# Side-chain swaps in a minibinder against a YtkA-like protein

This site on a YtkA-like protein from Pseudomonadota posed a mixed chemical problem. Built mostly from loops, it combined greasy methionines and leucines, which favor burial, with aspartates, which need water or a polar partner. An 87-residue minibinder had to accommodate both. All structures and outcomes here came from computational prediction rather than measurement, and real binding may differ.

Target sequence: MFRLTLAALISLASPAVADRIIADANCAPTEIDLRFNCEFNLTQNGVPVEGASFTIKPDMPSMPMAHNIPPVPADITERPGAYVAVLDLQMLGDWTLTLDVSAPRRDRIVLSQIFDDAASDHLPTEHSGHSSD

Starting binder: DEFDEGYPPEERRRRRRIRFREFLRRLLRKYGLPEEEVFRYLDENPAVEDKLVRQFVYLEKLHREGEITEEQMEDHMLWLLNRAVGV

This is the structural model for those sequences.
Amino acid sequence: MFRLTLAALISLASPAVADRIIADANCAPTEIDLRFNCEFNLTQNGVPVEGASFTIKPDMPSMPMAHNIPPVPADITERPGAYVAVLDLQMLGDWTLTLDVSAPRRDRIVLSQIFDDAASDHLPTEHSGHSSD
Amino acid sequence: DEFDEGYPPEERRRRRRIRFREFLRRLLRKYGLPEEEVFRYLDENPAVEDKLVRQFVYLEKLHREGEITEEQMEDHMLWLLNRAVGV
Repeated sequence: MFRLTLAALISLASPAVADRIIADANCAPTEIDLRFNCEFNLTQNGVPVEGASFTIKPDMPSMPMAHNIPPVPADITERPGAYVAVLDLQMLGDWTLTLDVSAPRRDRIVLSQIFDDAASDHLPTEHSGHSSD
Repeated sequence: DEFDEGYPPEERRRRRRIRFREFLRRLLRKYGLPEEEVFRYLDENPAVEDKLVRQFVYLEKLHREGEITEEQMEDHMLWLLNRAVGV
């Protein structure tokens, strides 16, 4: 408490450096081909980030010049830290989703997502043995 | 698709499917993959084939335009097959 009282004023400036926003995404196919409903959960130090404003830009690293999808704005939900967006992709595969956060603070988060035909997991194909790769 | 321009919709779908299966056969032979099993699965699952054909036609376009190489097209088609069929 002693010199920490004076250093506490300085320490208040320091803790902000470790406070990066963490995001995850859960995407599910829709009835429309190559259209996915994505839910994003944003946290900071384990606390949901409420009232965030961000866009999602999908890019395909294996074909970086082939897909120019404009950024999609995220929509807020009633659940704290949860946001949704509809992504229309040109093909299935490995994609990156770049979240460009403008509020409550500037941040950039890059997520890796595999988009496949998850609807086919309801087919009676027994693919679990083949697709376990 | 320039190759299919001028045909009725049913004929365009048929021609695309034929080109897809010709490409797929060459690909499966190149990598020693089970042709009979793959084609049987597609015959039994026309919705799966329809989706693969749409993505194949898009890959054809990208390759024709010089956006991807033939190797990139083949690698991606293999990925698609593995996810859809399990090869």

Target residues are labelled as such, and all others belong to the binder. At the start, helices 3 and 4 supplied most of the interface. Q55, Y58, L59, H76 and W79 gathered around target M91 and L92, while L62, I68 and Q72 met the target loop running from S62 to A66. K51, R54 and R83 formed salt bridges with target D117, D33 and D116, respectively. Each step was built on the best design so far, called the parent, and compared with it.

Step 1. Predicted status of Q55L+I68F+W79Y: affinity far below the parent's. In the parent, Q55 hydrogen-bonded to the backbone of target L92, loop residue I68 lay against target M63, and W79 covered target L92, G93 and I114. The variant could not be placed reliably, so its contacts were unknown. Losing a polar group while resizing two packing residues may have spoiled the fit.

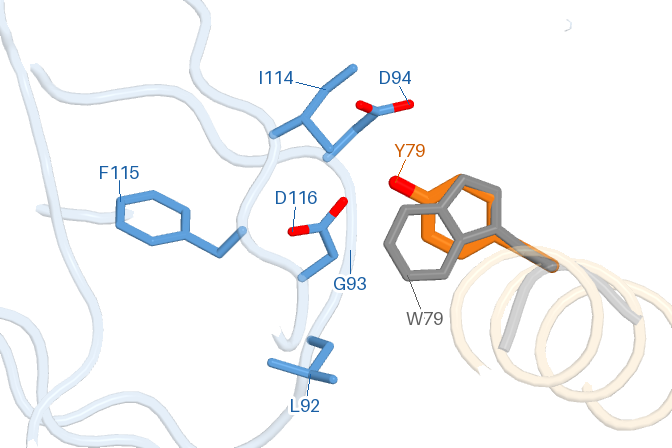
W79Y laid onto the parent's pose near target L92, G93 and I114, with the old side chain gray, the new one orange and target residues blue. Here and below, any dashes link polar atoms that lie close in one sampled model; the text follows the consensus of the predictions, so the two can differ.

Step 2. The R54Y+L62V+W79F variant, modelled with the target, seemed a much weaker binder. No dependable arrangement of the complex emerged. The swaps removed the charge that had paired with target D33, shortened the side chain against target A66 and shrank the ring over target L92 and I114. Any of these could have contributed.

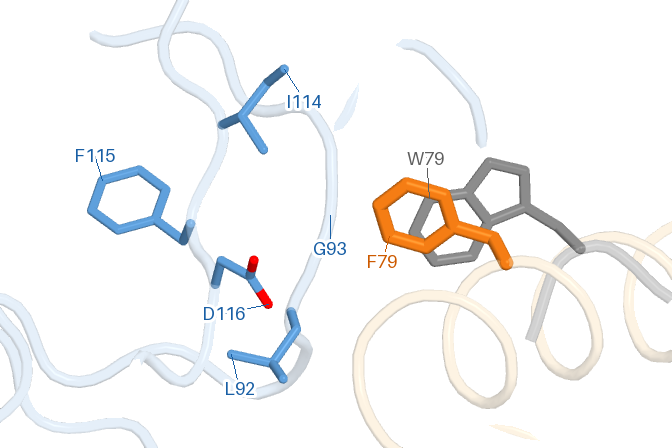
W79F beside target L92, G93, I114, F115 and D116.

Step 3. Q55M was set against the parent, and its predicted binding was about the same. This helix 3 position gave up its hydrogen bond to the backbone of target L92 and, in a shifted pose, rested against both target M91 and L92. The added nonpolar contact plausibly offset the lost bond. The swap was not kept.

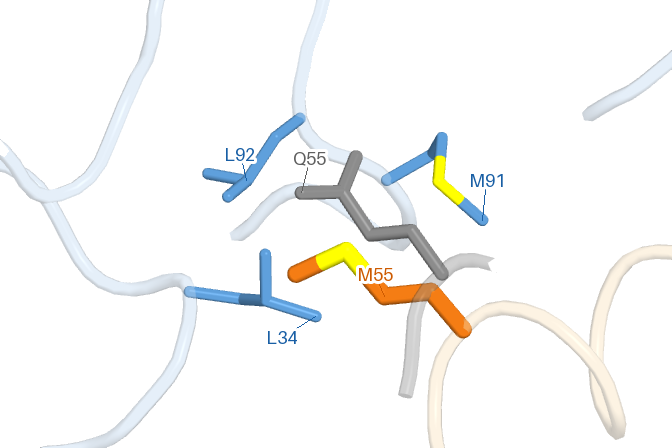
Q55M with target L34, M91 and L92.

Step 4. Engineered into the parent, R54M+L59F+L62Y greatly loosened predicted binding. These helix 3 positions had met target D33, M91 and A66, respectively, and the variant had no trustworthy placement. Methionine could not replace the salt bridge, and aromatic rings may have been too bulky where leucines had fitted.

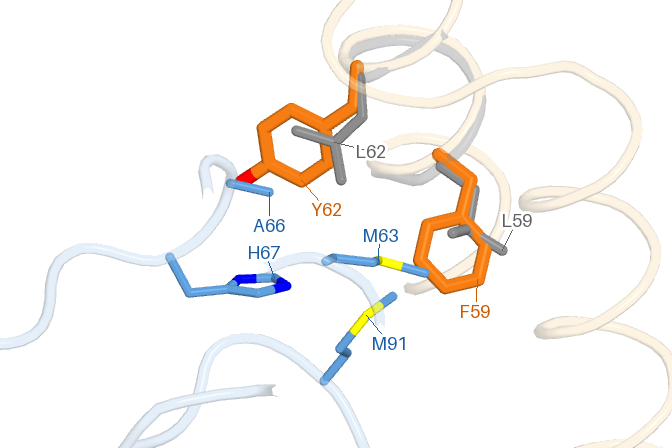
L62Y and L59F laid onto the parent's pose near target M63, A66, H67 and M91.

Step 5. Computed status of Q55E+H76E+W79K: affinity sharply diminished. All three original residues had touched target L92, and H76 on helix 4 had also lain against target M63 and M91. The new contacts could not be established. Burying charges against a greasy patch costs them their surrounding water, which was a likely reason for the loss.

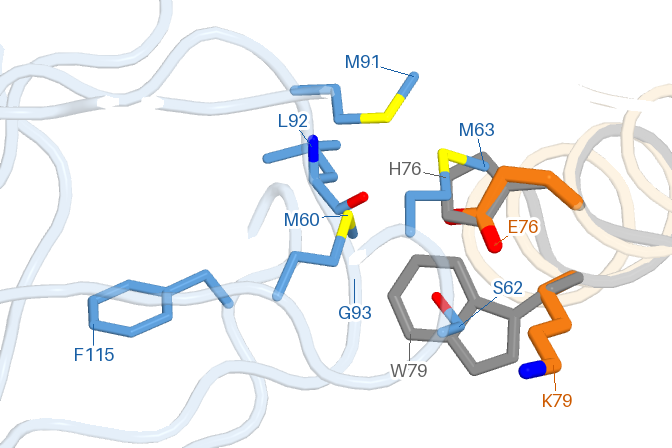
H76E and W79K laid onto the parent's pose near target M63, M91, L92 and G93.

Step 6. The Q55Y variant, modelled in complex, appeared to be a stronger binder. Glutamine had engaged only target L92, whereas tyrosine lay against target D33, L34, M91 and L92 and traded the backbone hydrogen bond for one to target D33. The pose shifted, and L80 reached target M91. A ring tipped with a hydroxyl probably suited this border between nonpolar and acidic surface. The variant became the parent.

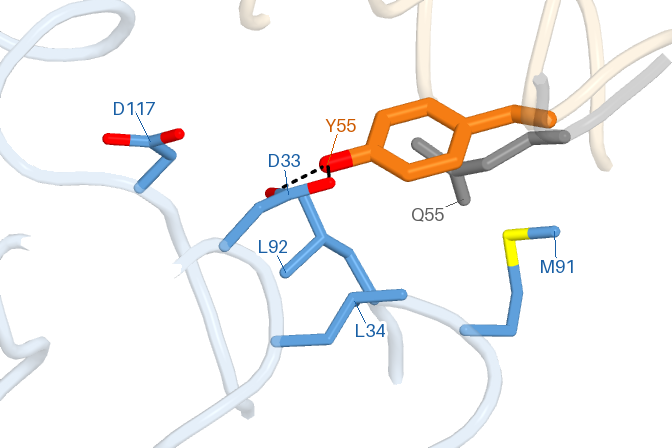
Q55Y among target D33, L34, M91, L92 and D117.

Step 7. Set against the new parent, V53T+Y55Q+H76M was predicted to bind far less well. V53 on helix 3 had made no steady target contact. The other swaps removed the tyrosine that reached target D33 and the histidine that bonded to the backbone of target L92. Those losses offered a plausible explanation, but the complex was too uncertain to confirm it.

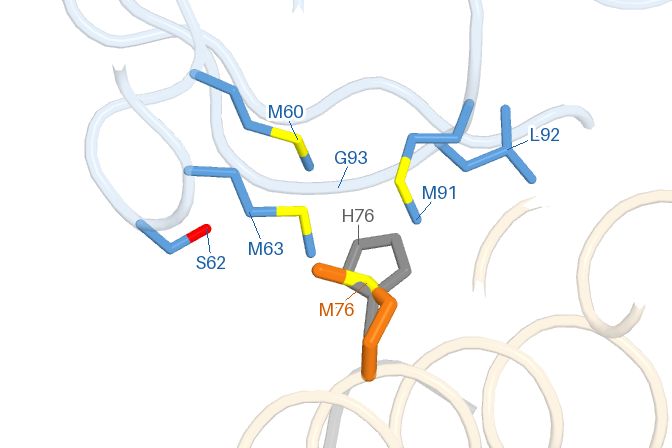
H76M near target M60, M63, M91 and L92.

Step 8. Built into the parent, A47R+V48I+E67L tightened predicted binding. Positions 47 and 48 on helix 3 had no steady target contact before or after, and loop position 67 touched target A66 in both designs, so the contacts did not explain the gain. Leucine may have been a better neighbor for alanine than glutamate was, but no swap was tested alone. All three were carried forward.

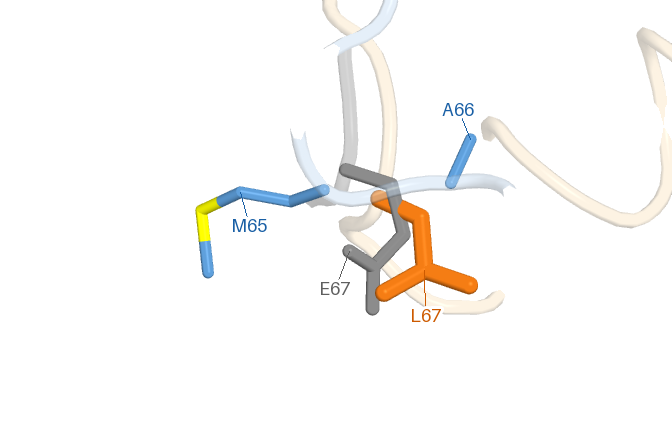
E67L beside target M65 and A66.

Step 9. Predicted status of R54K+Y58K+L80N: affinity greatly reduced. The salt bridge from position 54 to target D33 faded to a glancing contact. Y58 had covered target H67, Q90 and M91, but K58 met target L34 instead. On helix 4, N80 only grazed target L92, where leucine had packed against target M91 and L92. Y55 also lost target M91 and W79 lost target I114, suggesting a general loosening of the nonpolar center.

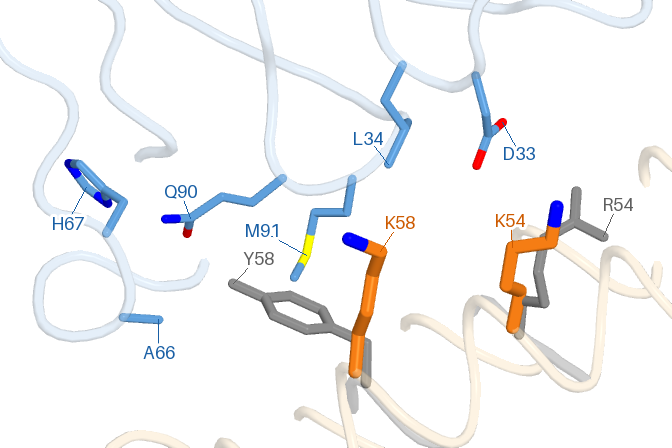
Y58K and R54K with target D33, L34, H67, Q90 and M91.

Step 10. The F23Y+Y55Q+N82H variant, as modelled, seemed a weaker binder. Positions 23 on helix 1 and 82 on helix 4 had no lasting target contact in either form. Q55 recovered its bond to the backbone of target L92 but lacked tyrosine's contacts with target D33, L34 and M91, and L80 left target M91. This mirrored step 6, making the reversion the likeliest cause.

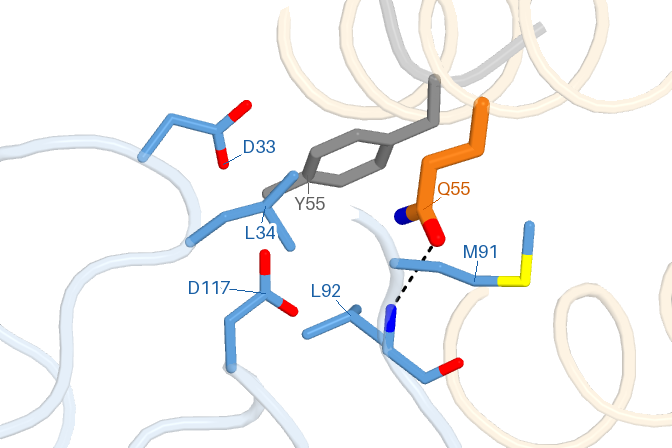
Y55Q near target D33, L34, M91 and L92.

Step 11. R54K+Y55H+H76M was compared with the parent, and its computed binding was far inferior. K54 kept the salt bridge to target D33. H55 bonded to the backbone of target L92 but no longer reached target D33 or L34. M76 added packing against target M60 while giving up histidine's backbone bond. L62 also lost target A66, and L80 lost target M91. The new contacts apparently could not repay these combined losses.

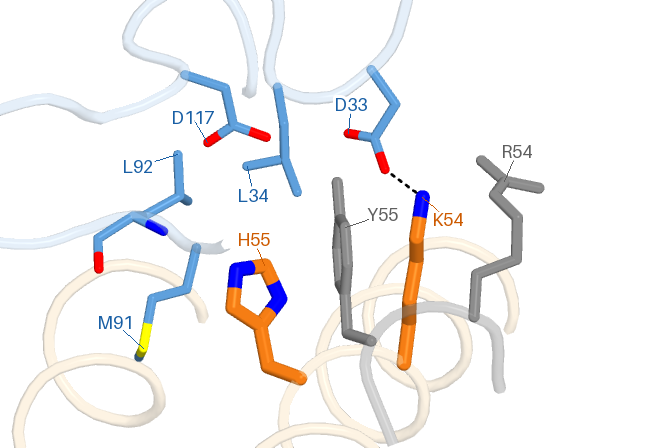
Y55H and R54K beside target D33, L34, M91 and L92.

Step 12. Introduced into the parent, Q72Y+A84N+G86N weakened predicted binding severely. Q72 on helix 4 had bonded to the backbone of target S62. Y72 still bonded to that serine and packed against it and target M63, while N84 brushed target D117 and A118 and loop residue N86 made no steady contact. However, the pose shifted, taking L59 and H76 off target M63 and W79 off target I114. The larger ring may have displaced existing packing.

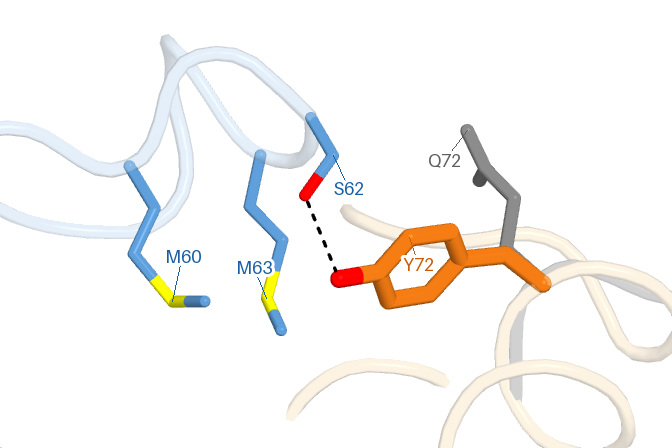
Q72Y near target M60, S62 and M63, with the parent laid onto the variant's pose.

Step 13. Expected status of F3P+Y55Q+A84G: affinity far below the parent's. In a shifted pose, Q55 touched target M91 and L92 but not target D33 or L34, while L62 lost target A66 and L80 lost target M91. Neither position 3 nor 84 held a steady target contact. The drop exceeded that of step 10, perhaps because glycine destabilized helix 4 or proline altered the opening loop.

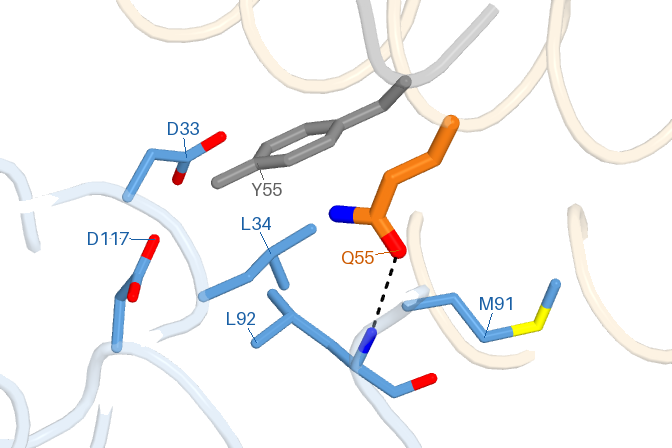
Y55Q with target D33, L34, M91, L92 and D117.

Step 14. Modelled with the target, the Y41R+I68M+V85T variant looked like a weaker binder. Position 41 on helix 2 exchanged a faint contact with target H122 for one with target L123, M68 lay against target M63 as isoleucine had, and position 85 remained without a steady partner. R47 gained a salt bridge to target D121, but W79 lost target I114. That packing may have mattered more than the added charge pair, though the cause remained unclear.

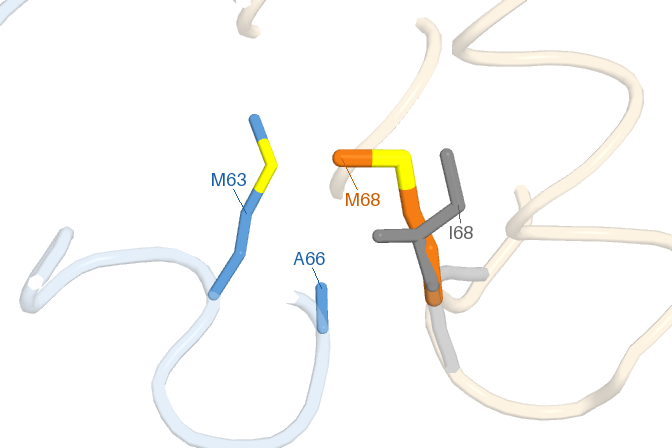
I68M beside target M63 and A66.

Step 15. Set against the parent, K51D+Y58R+R83L showed much poorer predicted binding. D51 and L83 touched target L123 and D116, respectively, but the salt bridges to target D117 and D116 were gone. R58 left target H67 and Q90, paired with target D33 and lay against target L34 and M91. The pose moved, and W79 and L80 both lost packing. Removing two positive charges from beside the target's acidic loop, and adding a negative one, was probably costly.

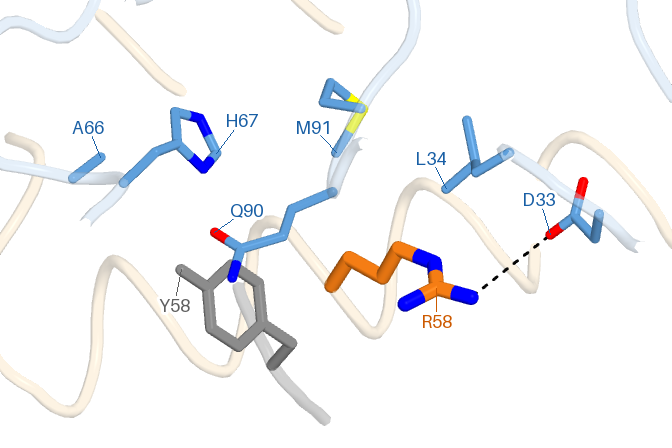
Y58R among target D33, L34, H67, Q90 and M91.

Step 16. Engineered into the parent alone, Y58L greatly loosened modelled binding. Leucine kept the contact with target M91 but lost tyrosine's hydrogen bond to target H67 and its packing against target H67 and Q90. Elsewhere, Y55 lost its hydrogen bond to target D33, and L80 left target M91. The penalty could therefore have come from disturbed neighbors as well as from position 58 itself.

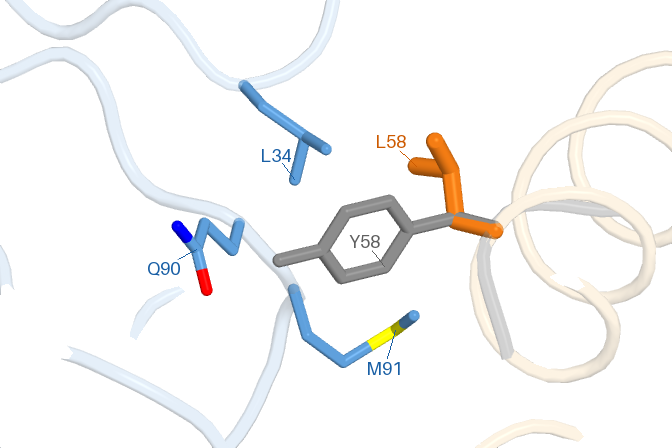
Y58L near target L34, Q90 and M91, with the parent laid onto the variant's pose.

Step 17. Predicted status of N45H+Y58T+N82R: affinity improved over the parent. Like leucine, T58 kept only target M91, and L80 again left that residue, but this time Y55 retained its bond to target D33. Loop residue H45 grazed target D121, and R82 had no steady contact. R47 gained packing against target L123, A84 against target A118, and K51 bonded to the backbone of target D117. These gains may have outweighed the lost ring, although no single swap could be credited. All three were kept.

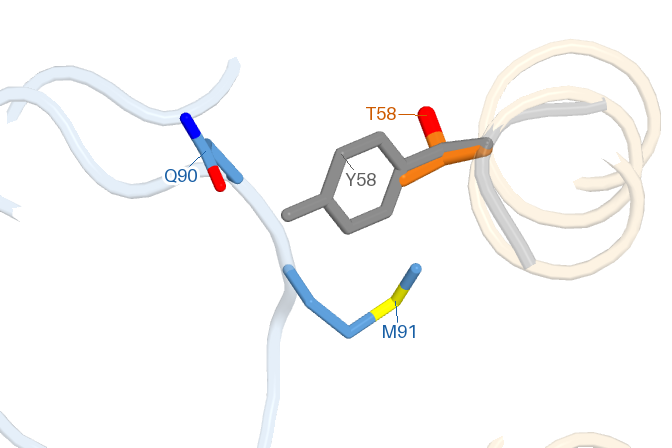
Y58T beside target Q90 and M91, with the parent laid onto the variant's pose.

The design from step 17 was the best overall. It carried N45H+A47R+V48I+Q55Y+Y58T+E67L+N82R and was predicted to bind far better than the start, with a confidently modelled interface.

Final binder: DEFDEGYPPEERRRRRRIRFREFLRRLLRKYGLPEEEVFRYLDEHPRIEDKLVRYFVTLEKLHREGLITEEQMEDHMLWLLRRAVGV

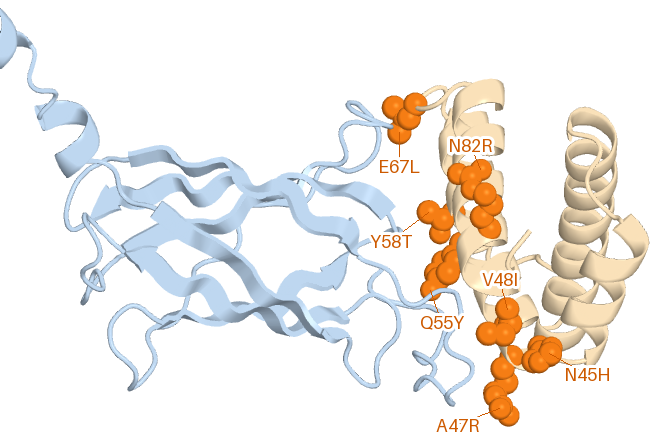
The final complex, with the target pale blue, the binder pale orange and side chains that differ from the start as orange spheres.

The predictions favored nonpolar cover over target M63, M91 and L92, supplied by Y55, L59, I68, H76, W79 and L80. The clearest preference was for tyrosine at position 55, which joined that packing to a hydrogen bond with target D33, whereas methionine only matched glutamine. Histidine at 76 likewise combined packing with a hydrogen bond, and tryptophan at 79 reached across to target I114. Every variant replacing either was predicted to be much weaker, though always alongside other swaps.

Around that center, the favored design kept K51, R54 and R83 opposite target D117, D33 and D116, leucines at 62 and 67 against target A66, and Q72 on the backbone of target S62. R47, I48 and A84 extended the packing to target L123, A119 and A118. Position 58 seemed to depend on context, accepting tyrosine or, with accompanying swaps, threonine, while leucine alone fared badly.

Mostly on the evidence of combined swaps, the predictions argued against putting charges on the greasy patch, removing the flanking salt bridges, or adding aromatic bulk at 59, 62 and 72. They favored new contacts that left Y55 bonded to target D33 and W79 resting on target I114.